# Changing a minibinder against a flavodoxin-like domain-containing protein

Target, a flavodoxin-like domain-containing protein: MVVNIIYTTSTGNTEHVVGVLRKSLESKGISVSSQLAEESKSEDLLEGDVLILACGTWNTGGSEGQLHIRMDAFLNSKSKDVDLGGKQVAIIALGDEEYYFTGRATEHLIRFVMEHNGKLLGSPLLIMNDPEEHEEKVCKWGERVVELSSVCHASASKS

Starting binder: LIEQIKEAVAAIKHPLVKRVQAAQLQSYLARPEMAMTELEARIFLRGARHYVKYGDGGVFKGAR

Co-folded model of the target and the binder:
Amino acid sequence: MVVNIIYTTSTGNTEHVVGVLRKSLESKGISVSSQLAEESKSEDLLEGDVLILACGTWNTGGSEGQLHIRMDAFLNSKSKDVDLGGKQVAIIALGDEEYYFTGRATEHLIRFVMEHNGKLLGSPLLIMNDPEEHEEKVCKWGERVVELSSVCHASASKS
Amino acid sequence: LIEQIKEAVAAIKHPLVKRVQAAQLQSYLARPEMAMTELEARIFLRGARHYVKYGDGGVFKGAR
Repeated sequence: MVVNIIYTTSTGNTEHVVGVLRKSLESKGISVSSQLAEESKSEDLLEGDVLILACGTWNTGGSEGQLHIRMDAFLNSKSKDVDLGGKQVAIIALGDEEYYFTGRATEHLIRFVMEHNGKLLGSPLLIMNDPEEHEEKVCKWGERVVELSSVCHASASKS
Repeated sequence: LIEQIKEAVAAIKHPLVKRVQAAQLQSYLARPEMAMTELEARIFLRGARHYVKYGDGGVFKGAR
């Protein structure tokens, strides 16, 4: 199984979450790749067996409750015409409870998946405030995502 | 709290917003082991109620 992570980070919080997740999955023998959205091509969304999108909530375009500007550009401009073709996509969103529109990145990511023929895998992971306080949550979530994806793949295996 | 979230999502008028919020809610209901914390549930409910009152609430500005 190959897990492909495309993410954005500015303060390092999203990168911290991605790092924790990657280390946990690799310790269980899962191949993981990760790359920044601003360094990605639209075709990269189709790589791997599972796609994970990870993004914080920002004030992109002058409005609160938006995707990070680089994720927004990647998904809603560069990748506006991509067909995910039933790709399993899991979602990570970061927020800060001090902000009224916190965590809304989940909704923008779900919209992208739905409008581009992806399949939401499991429940979105929402990490509030300091990611260092939620590392166990990240690891348990990663285990569940892998379990859910493996059930689908197991039913297709016959060689 | 889950019942309040179900009521709020059902009351959303904006078709795109309703679909997105329903999909998120369904993901949690289908996977109790991946359920929201109380904080996350309160945030979700606040957002759903905002959408009931204000349509897309400015979150999906330029929604297409």

Every structure and outcome here was computed by prediction, and none was measured in an assay.

## R19->D

R19->D appeared inconsequential for predicted binding. The binder's R19, on helix 2, lay against the target's M114, and the shorter aspartate only grazed it. Even reversing the charge was tolerated, which suggested that this contact contributed little. The starting design remained the running best.

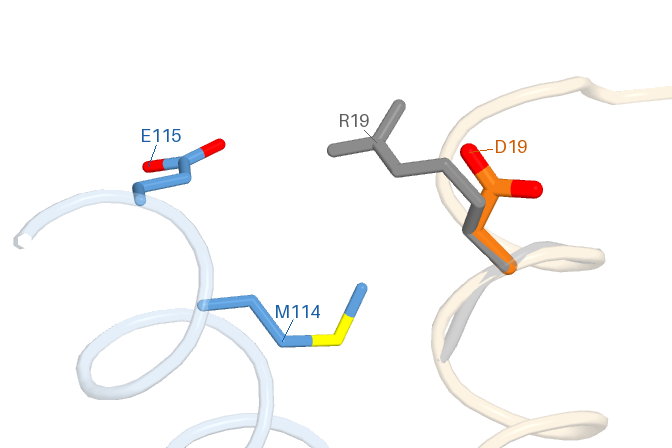
R19->D near the target's M114 and E115, with the old side chain gray, the new one orange and target residues blue, as in all close-ups. The close-ups each come from a single predicted structure, whose polar contacts are dashed; the text goes by what most predictions agree on, which may be fewer bonds.

## R19->A

With R19->A, the binder was expected to bind about as avidly as the running best. Alanine also hardly reached the target's M114, so neither length nor charge seemed necessary here. The change was not kept.

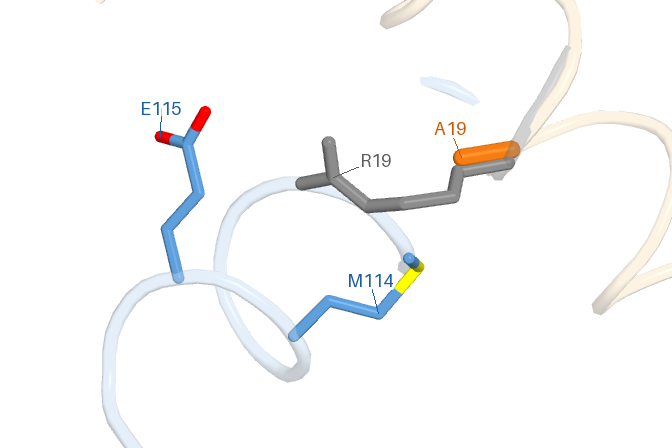
R19->A near the target's M114 and E115.

## R19->K + I43->E

Variant R19->K + I43->E was predicted to lower affinity sharply and was dropped. It could not be placed reliably on the target, so its new contacts were unknown. The binder's I43, on helix 3, had rested against the target's T102 and M128. Since position 19 had tolerated harsher changes, the likelier culprit was glutamate, whose charge is costly to shield from water in a spot suited to isoleucine.

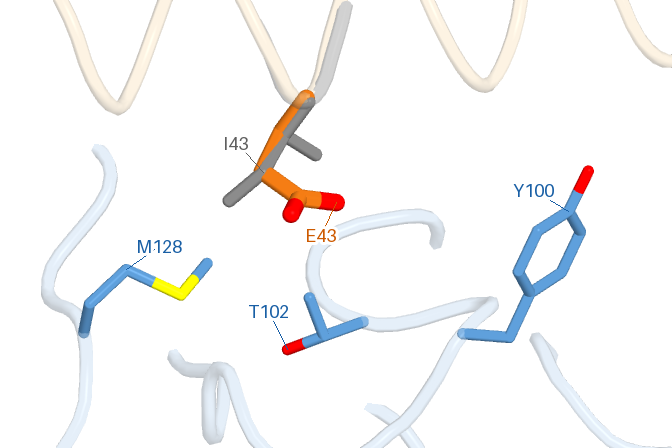
I43->E laid onto the earlier design's pose, with the target's Y100, T102 and M128.

## R31->K + Y51->E

Bearing R31->K + Y51->E, the binder had essentially unchanged predicted strength. In the binder's loop, K31 kept arginine's contact with the target's L148 but came near the like-charged R144. On helix 3, Y51 had hydrogen-bonded to the target's E107, whereas E51 formed a salt bridge with R104. The binder's S27 also lost its backbone hydrogen bond to the target's S123. Gains and losses may have cancelled, and neither change was kept.

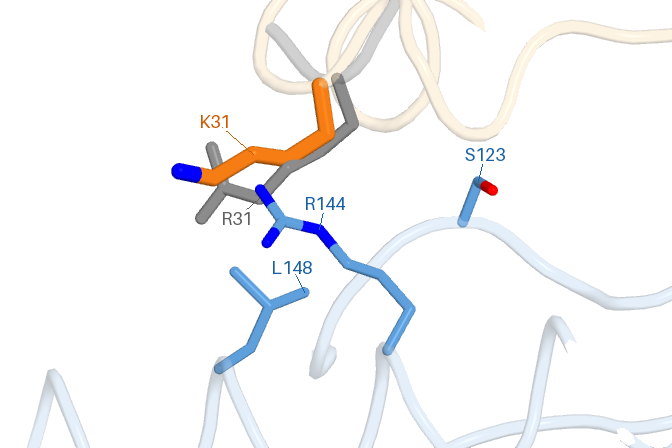
R31->K with the target's S123, R144 and L148.

## L39->E + R46->G

With L39->E + R46->G, the modelled interaction was severely undermined, and no trustworthy arrangement emerged. Both positions were on the binder's helix 3: L39 had touched the target's M128, while R46 had lain along Y100 and hydrogen-bonded to its backbone. Glutamate put a charge in place of a nonpolar contact, and glycine removed a bonding side chain and tends to loosen helices. Either could explain the result, and the pair was discarded.

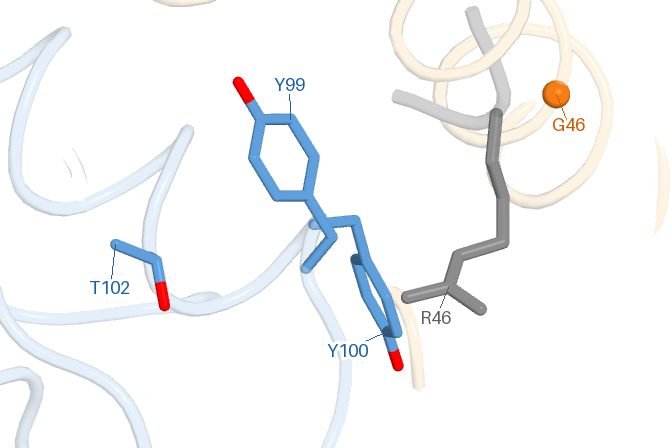
R46->G with the target's Y99, Y100 and T102.

## K61->G

K61->G appeared unfavorable to predicted binding and was not kept. K61, in the binder's C-terminal loop, had only brushed the target's S63, and the variant's placement was uncertain. So faint a contact did not explain the loss. Possibly glycine made the neighboring V59 and F60, both in contact with the target, too mobile.

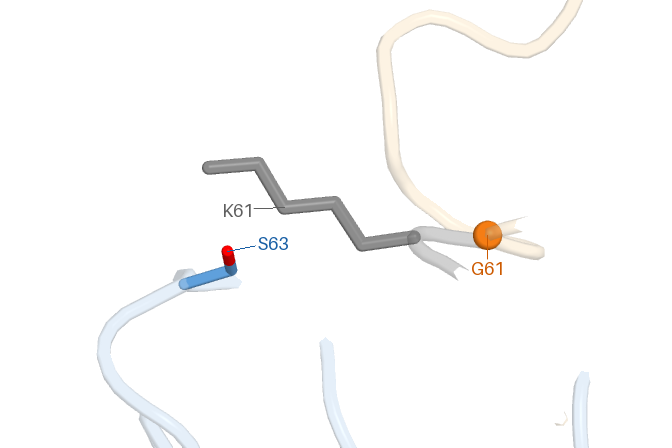
K61->G with the target's S63.

## A63->L

The binder with A63->L was expected to bind about as well as the running best. Near the end of the binder, alanine had skimmed the target's R111, and leucine skimmed D72 instead, so the extra bulk found no real seat. Farther away, the binder's S27 and M34 lost contacts with the target's G122–S123 loop, at no evident net cost. A63 stayed.

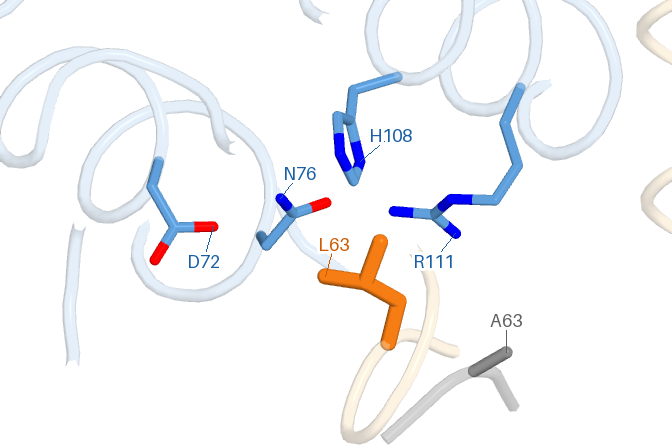
A63->L with the target's D72, N76, H108 and R111.

## L16->A + Q24->N

Variant L16->A + Q24->N was predicted to be strongly affinity-lowering, gave no dependable complex, and was dropped. On the binder's helix 2, L16 had leaned on the target's R111 and Q24 on I110. Both replacements were shorter and may have fallen short of the target's helix, though their separate effects could not be told apart.

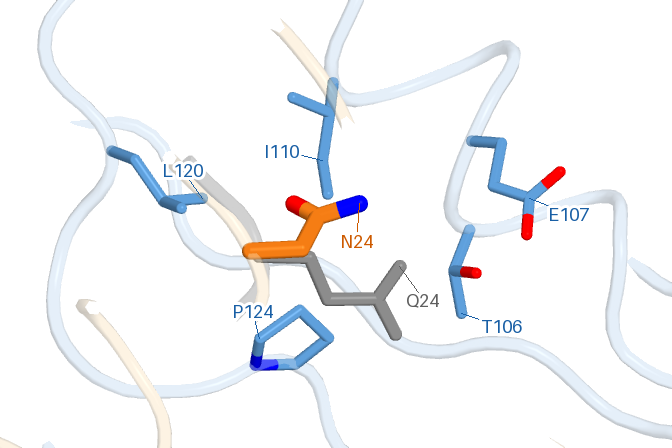
Q24->N laid onto the earlier design's pose, with the target's T106, E107, I110, L120 and P124.

## V20->N + F60->I

Carrying V20->N + F60->I, the binder was modelled to bind far less strongly, and its position was unresolved. The binder's V20 had nestled among the target's E107, I110 and R111, while F60 in the C-terminal loop covered E107, H108 and R111. Long charged side chains have nonpolar stems that such residues can lie against. A polar asparagine, the loss of the flat ring, or both may have spoiled that fit. Neither change was kept.

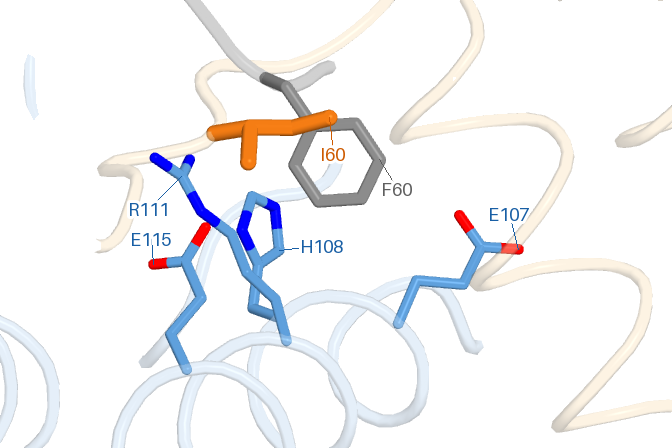
F60->I laid onto the earlier design's pose, with the target's E107, H108, R111 and E115.

## Y28->W + L39->M

Y28->W + L39->M weakened the predicted interaction and left the binding mode in doubt. The binder's Y28, on helix 2, had covered the target's S123 and P124 and hydrogen-bonded to the P124 backbone. Tryptophan is bulkier and lacks the hydroxyl, a plausible problem, although the more flexible methionine replacing L39 beside the target's M128 could also have mattered. The pair was discarded.

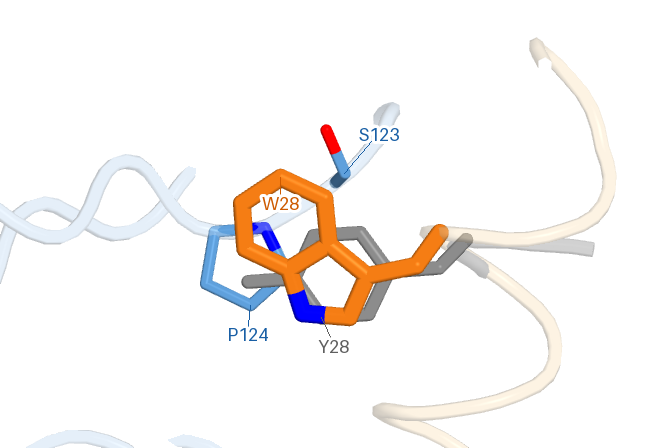
Y28->W with the target's S123 and P124.

## I43->R

I43->R on its own appeared highly unfavorable to predicted binding, yielding no credible complex, and was dropped. Both charges had now fared badly at this binder position, although glutamate had come with a second change. The spot beside the target's T102 and M128 probably needed a compact, nonpolar side chain.

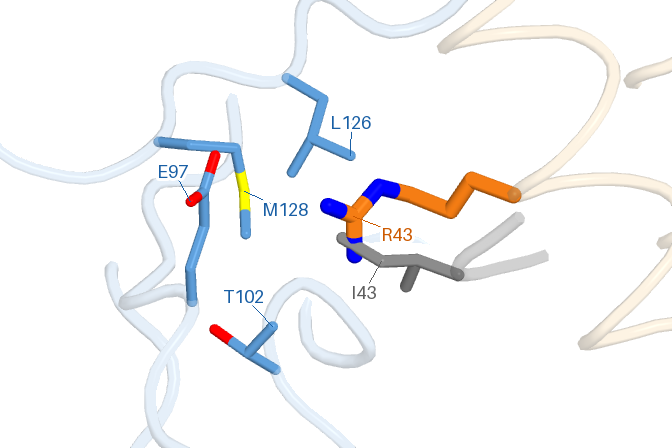
I43->R with the target's E97, T102, L126 and M128.

## G47->H

With G47->H, the binder was expected to bind more avidly than the running best. Glycine, on the binder's helix 3, had made only glancing contact with the target's R104. Histidine reached the target's Y100 and F101 and hydrogen-bonded to the Y100 backbone, apparently filling unused space with a ring that could also bond. The binder's L39 and I43 lost contact with the target's M128, and V59 lost a backbone hydrogen bond to Q66, yet the variant became the running best.

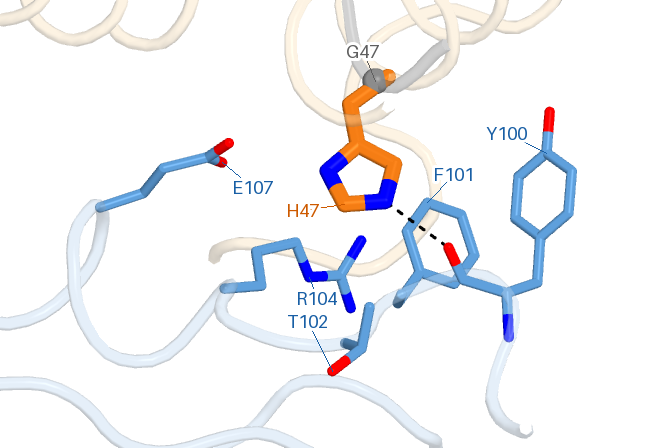
G47->H with the target's Y100, F101, T102, R104 and E107.

## R19->H + Y51->F

Variant R19->H + Y51->F was predicted to lower affinity and was not kept. The binder's H19 preserved the contact with the target's M114. F51, lacking the hydroxyl, gave up the hydrogen bond to the target's E107 and lay against R104. Given the tolerance at position 19, suspicion fell on F51. The earlier E51 had also lost that bond, but had a salt bridge to replace it.

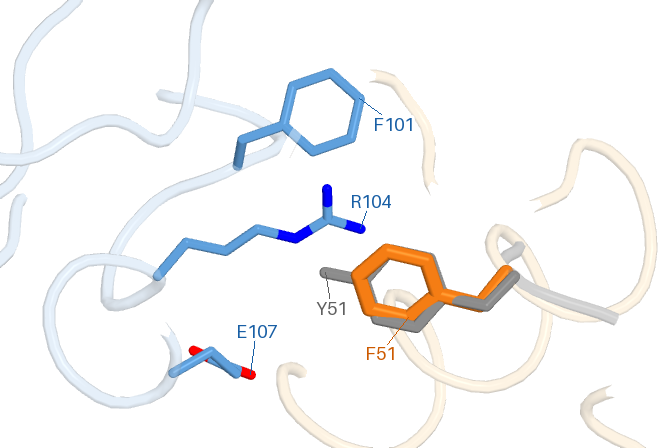
Y51->F with the target's F101, R104 and E107.

## Q24->K + R31->N

Bearing Q24->K + R31->N, the binder had stronger predicted binding. The binder's Q24 had by then been touching the target's T106 and I110; lysine stayed against I110 and added a salt bridge to E107. N31 kept arginine's contact with the target's G122, let go of L148, and removed a positive charge from the neighborhood of R144, which now paired with the binder's E33. Better charge matching was a plausible reason, but neither change was tested alone. Both joined H47 in the running best.

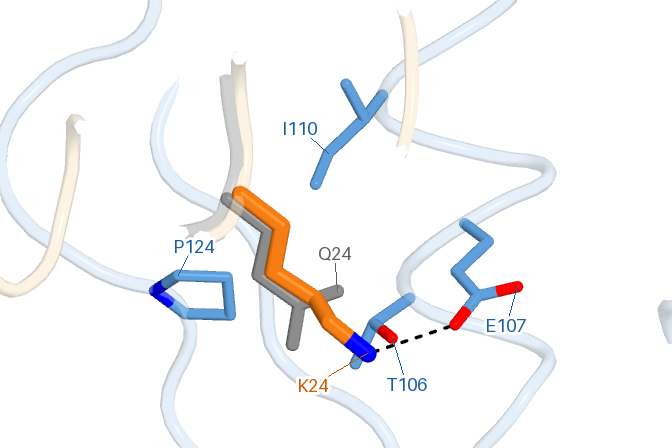
Q24->K with the target's T106, E107, I110 and P124.

## V59->S

V59->S left the modelled interaction essentially undisturbed. In the binder's C-terminal loop, valine had been resting on the target's R104, and serine hydrogen-bonded to it instead. Arginine offers both a nonpolar stem and a polar tip, so this may have been an even trade. V59 stayed.

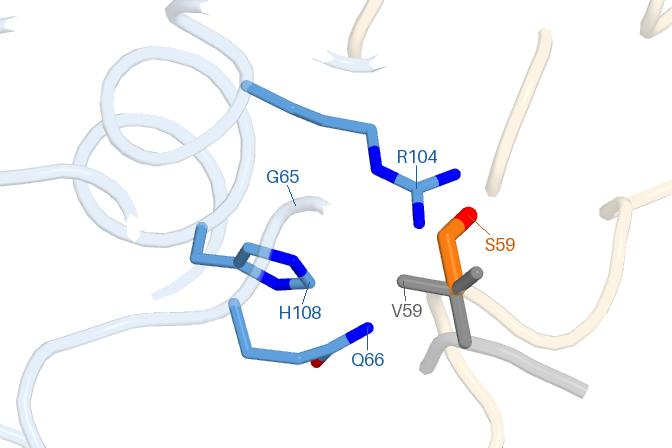
V59->S with the target's G65, Q66, R104 and H108.

## E33->D

E33->D seemed to make little difference to predicted binding. The binder's loop residue E33 had formed a salt bridge with the target's R144 while sitting near the like-charged E147. Aspartate kept the bridge and avoided that close approach, with no clear benefit, so it was not adopted.

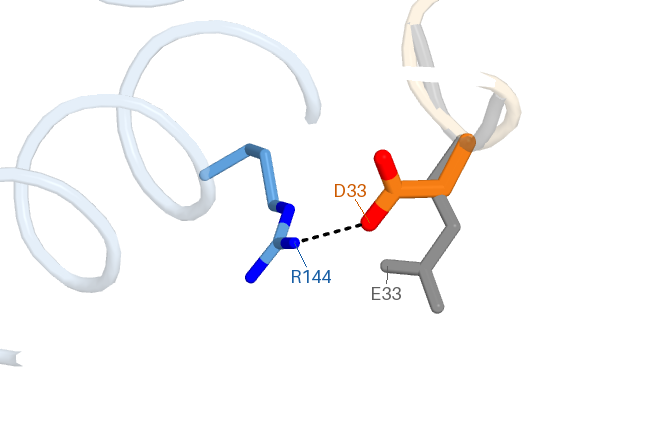
E33->D with the target's R144.

## L16->I + E33->R

The binder with L16->I + E33->R was expected to bind about as avidly as the running best. Its I16 preserved the contact with the target's R111. R33 swapped partners, bridging to the target's E147 while approaching the like-charged R144. With opposite charges side by side on the target, either sign apparently found a partner. Neither change was kept.

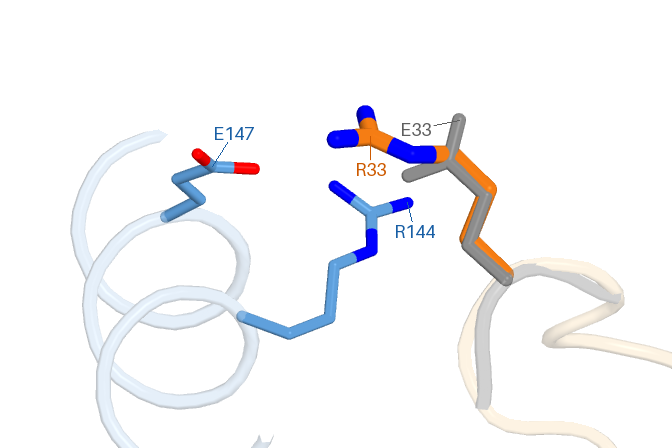
E33->R with the target's R144 and E147.

## V20->L

Variant V20->L was predicted to enhance affinity. Leucine on the binder's helix 2 touched the same target residues as valine, E107, I110 and R111, but may have filled the space better, and it also favors helices more. Elsewhere, the binder's L39 regained the target's M128, F60 reached R104, and Y51 gained F101 while losing its hydrogen bond to E107. This became the running best.

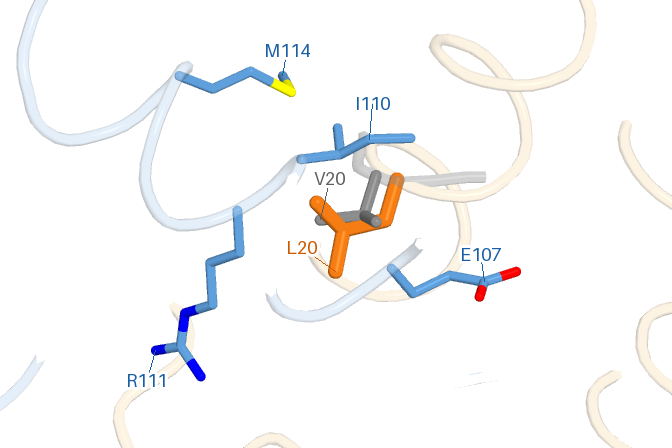
V20->L with the target's E107, I110, R111 and M114.

## M34->V + Y51->F

With M34->V + Y51->F, the predicted interaction was badly undermined, and the pair was dropped. The binder's loop residue M34 had reached the target's G122, W141 and R144, with a backbone hydrogen bond to S123. The shorter, branched valine touched only K140 and R144. Y51 had been lying against the target's F101 and hydrogen-bonding to R104, whereas F51 merely touched R104. Both losses could have contributed. Y51->F had now appeared in two weaker variants, though never alone.

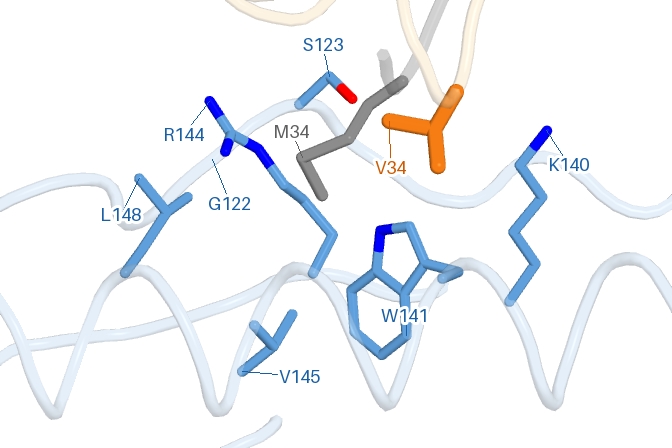
M34->V with the target's G122, S123, K140, W141, R144, V145 and L148.

## The resulting design

The overall best carried V20->L + Q24->K + R31->N + G47->H. It was predicted to bind far better than the starting design, with a confidently modelled interface.

Final binder: LIEQIKEAVAAIKHPLVKRLQAAKLQSYLANPEMAMTELEARIFLRHARHYVKYGDGGVFKGAR

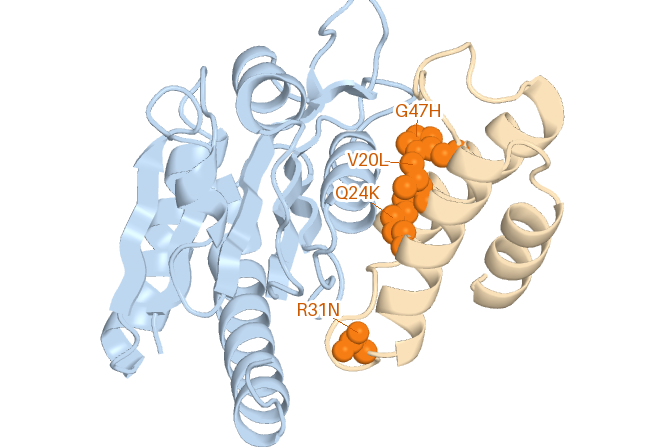
The whole final complex, with the target pale blue, the binder pale orange and the side chains that differ from the start as orange spheres.

## What this target wants from a binder

The clearest evidence came from single changes. The predictions favored leucine at binder position 20, against the target's E107, I110 and R111, and histidine at 47, against Y100 and F101. They also favored keeping the nonpolar I43 beside the target's T102, and keeping K61, whose backbone bonded to R111 in the final model.

Paired changes gave less certain guidance. The predictions favored K24, opposite the target's E107, together with the neutral N31. They supported retaining nonpolar bulk at binder positions 16 and 39, Y28 over the target's P124, the long M34 against W141, R46 along Y100, and the ring of F60 over H108. Position 51 seemed to suit a side chain able to make a polar bond with the target's R104 or E107.

Binder positions 19, 33, 59 and 63 accepted substitutions without predicted gain. The changes to avoid were a charge at 43 and glycine at 61 and, more tentatively, a polar residue at 20, a charge at 39, shorter side chains at 16, 24, 34 or 46, and loss of the hydrogen-bonding groups at 28 and 51.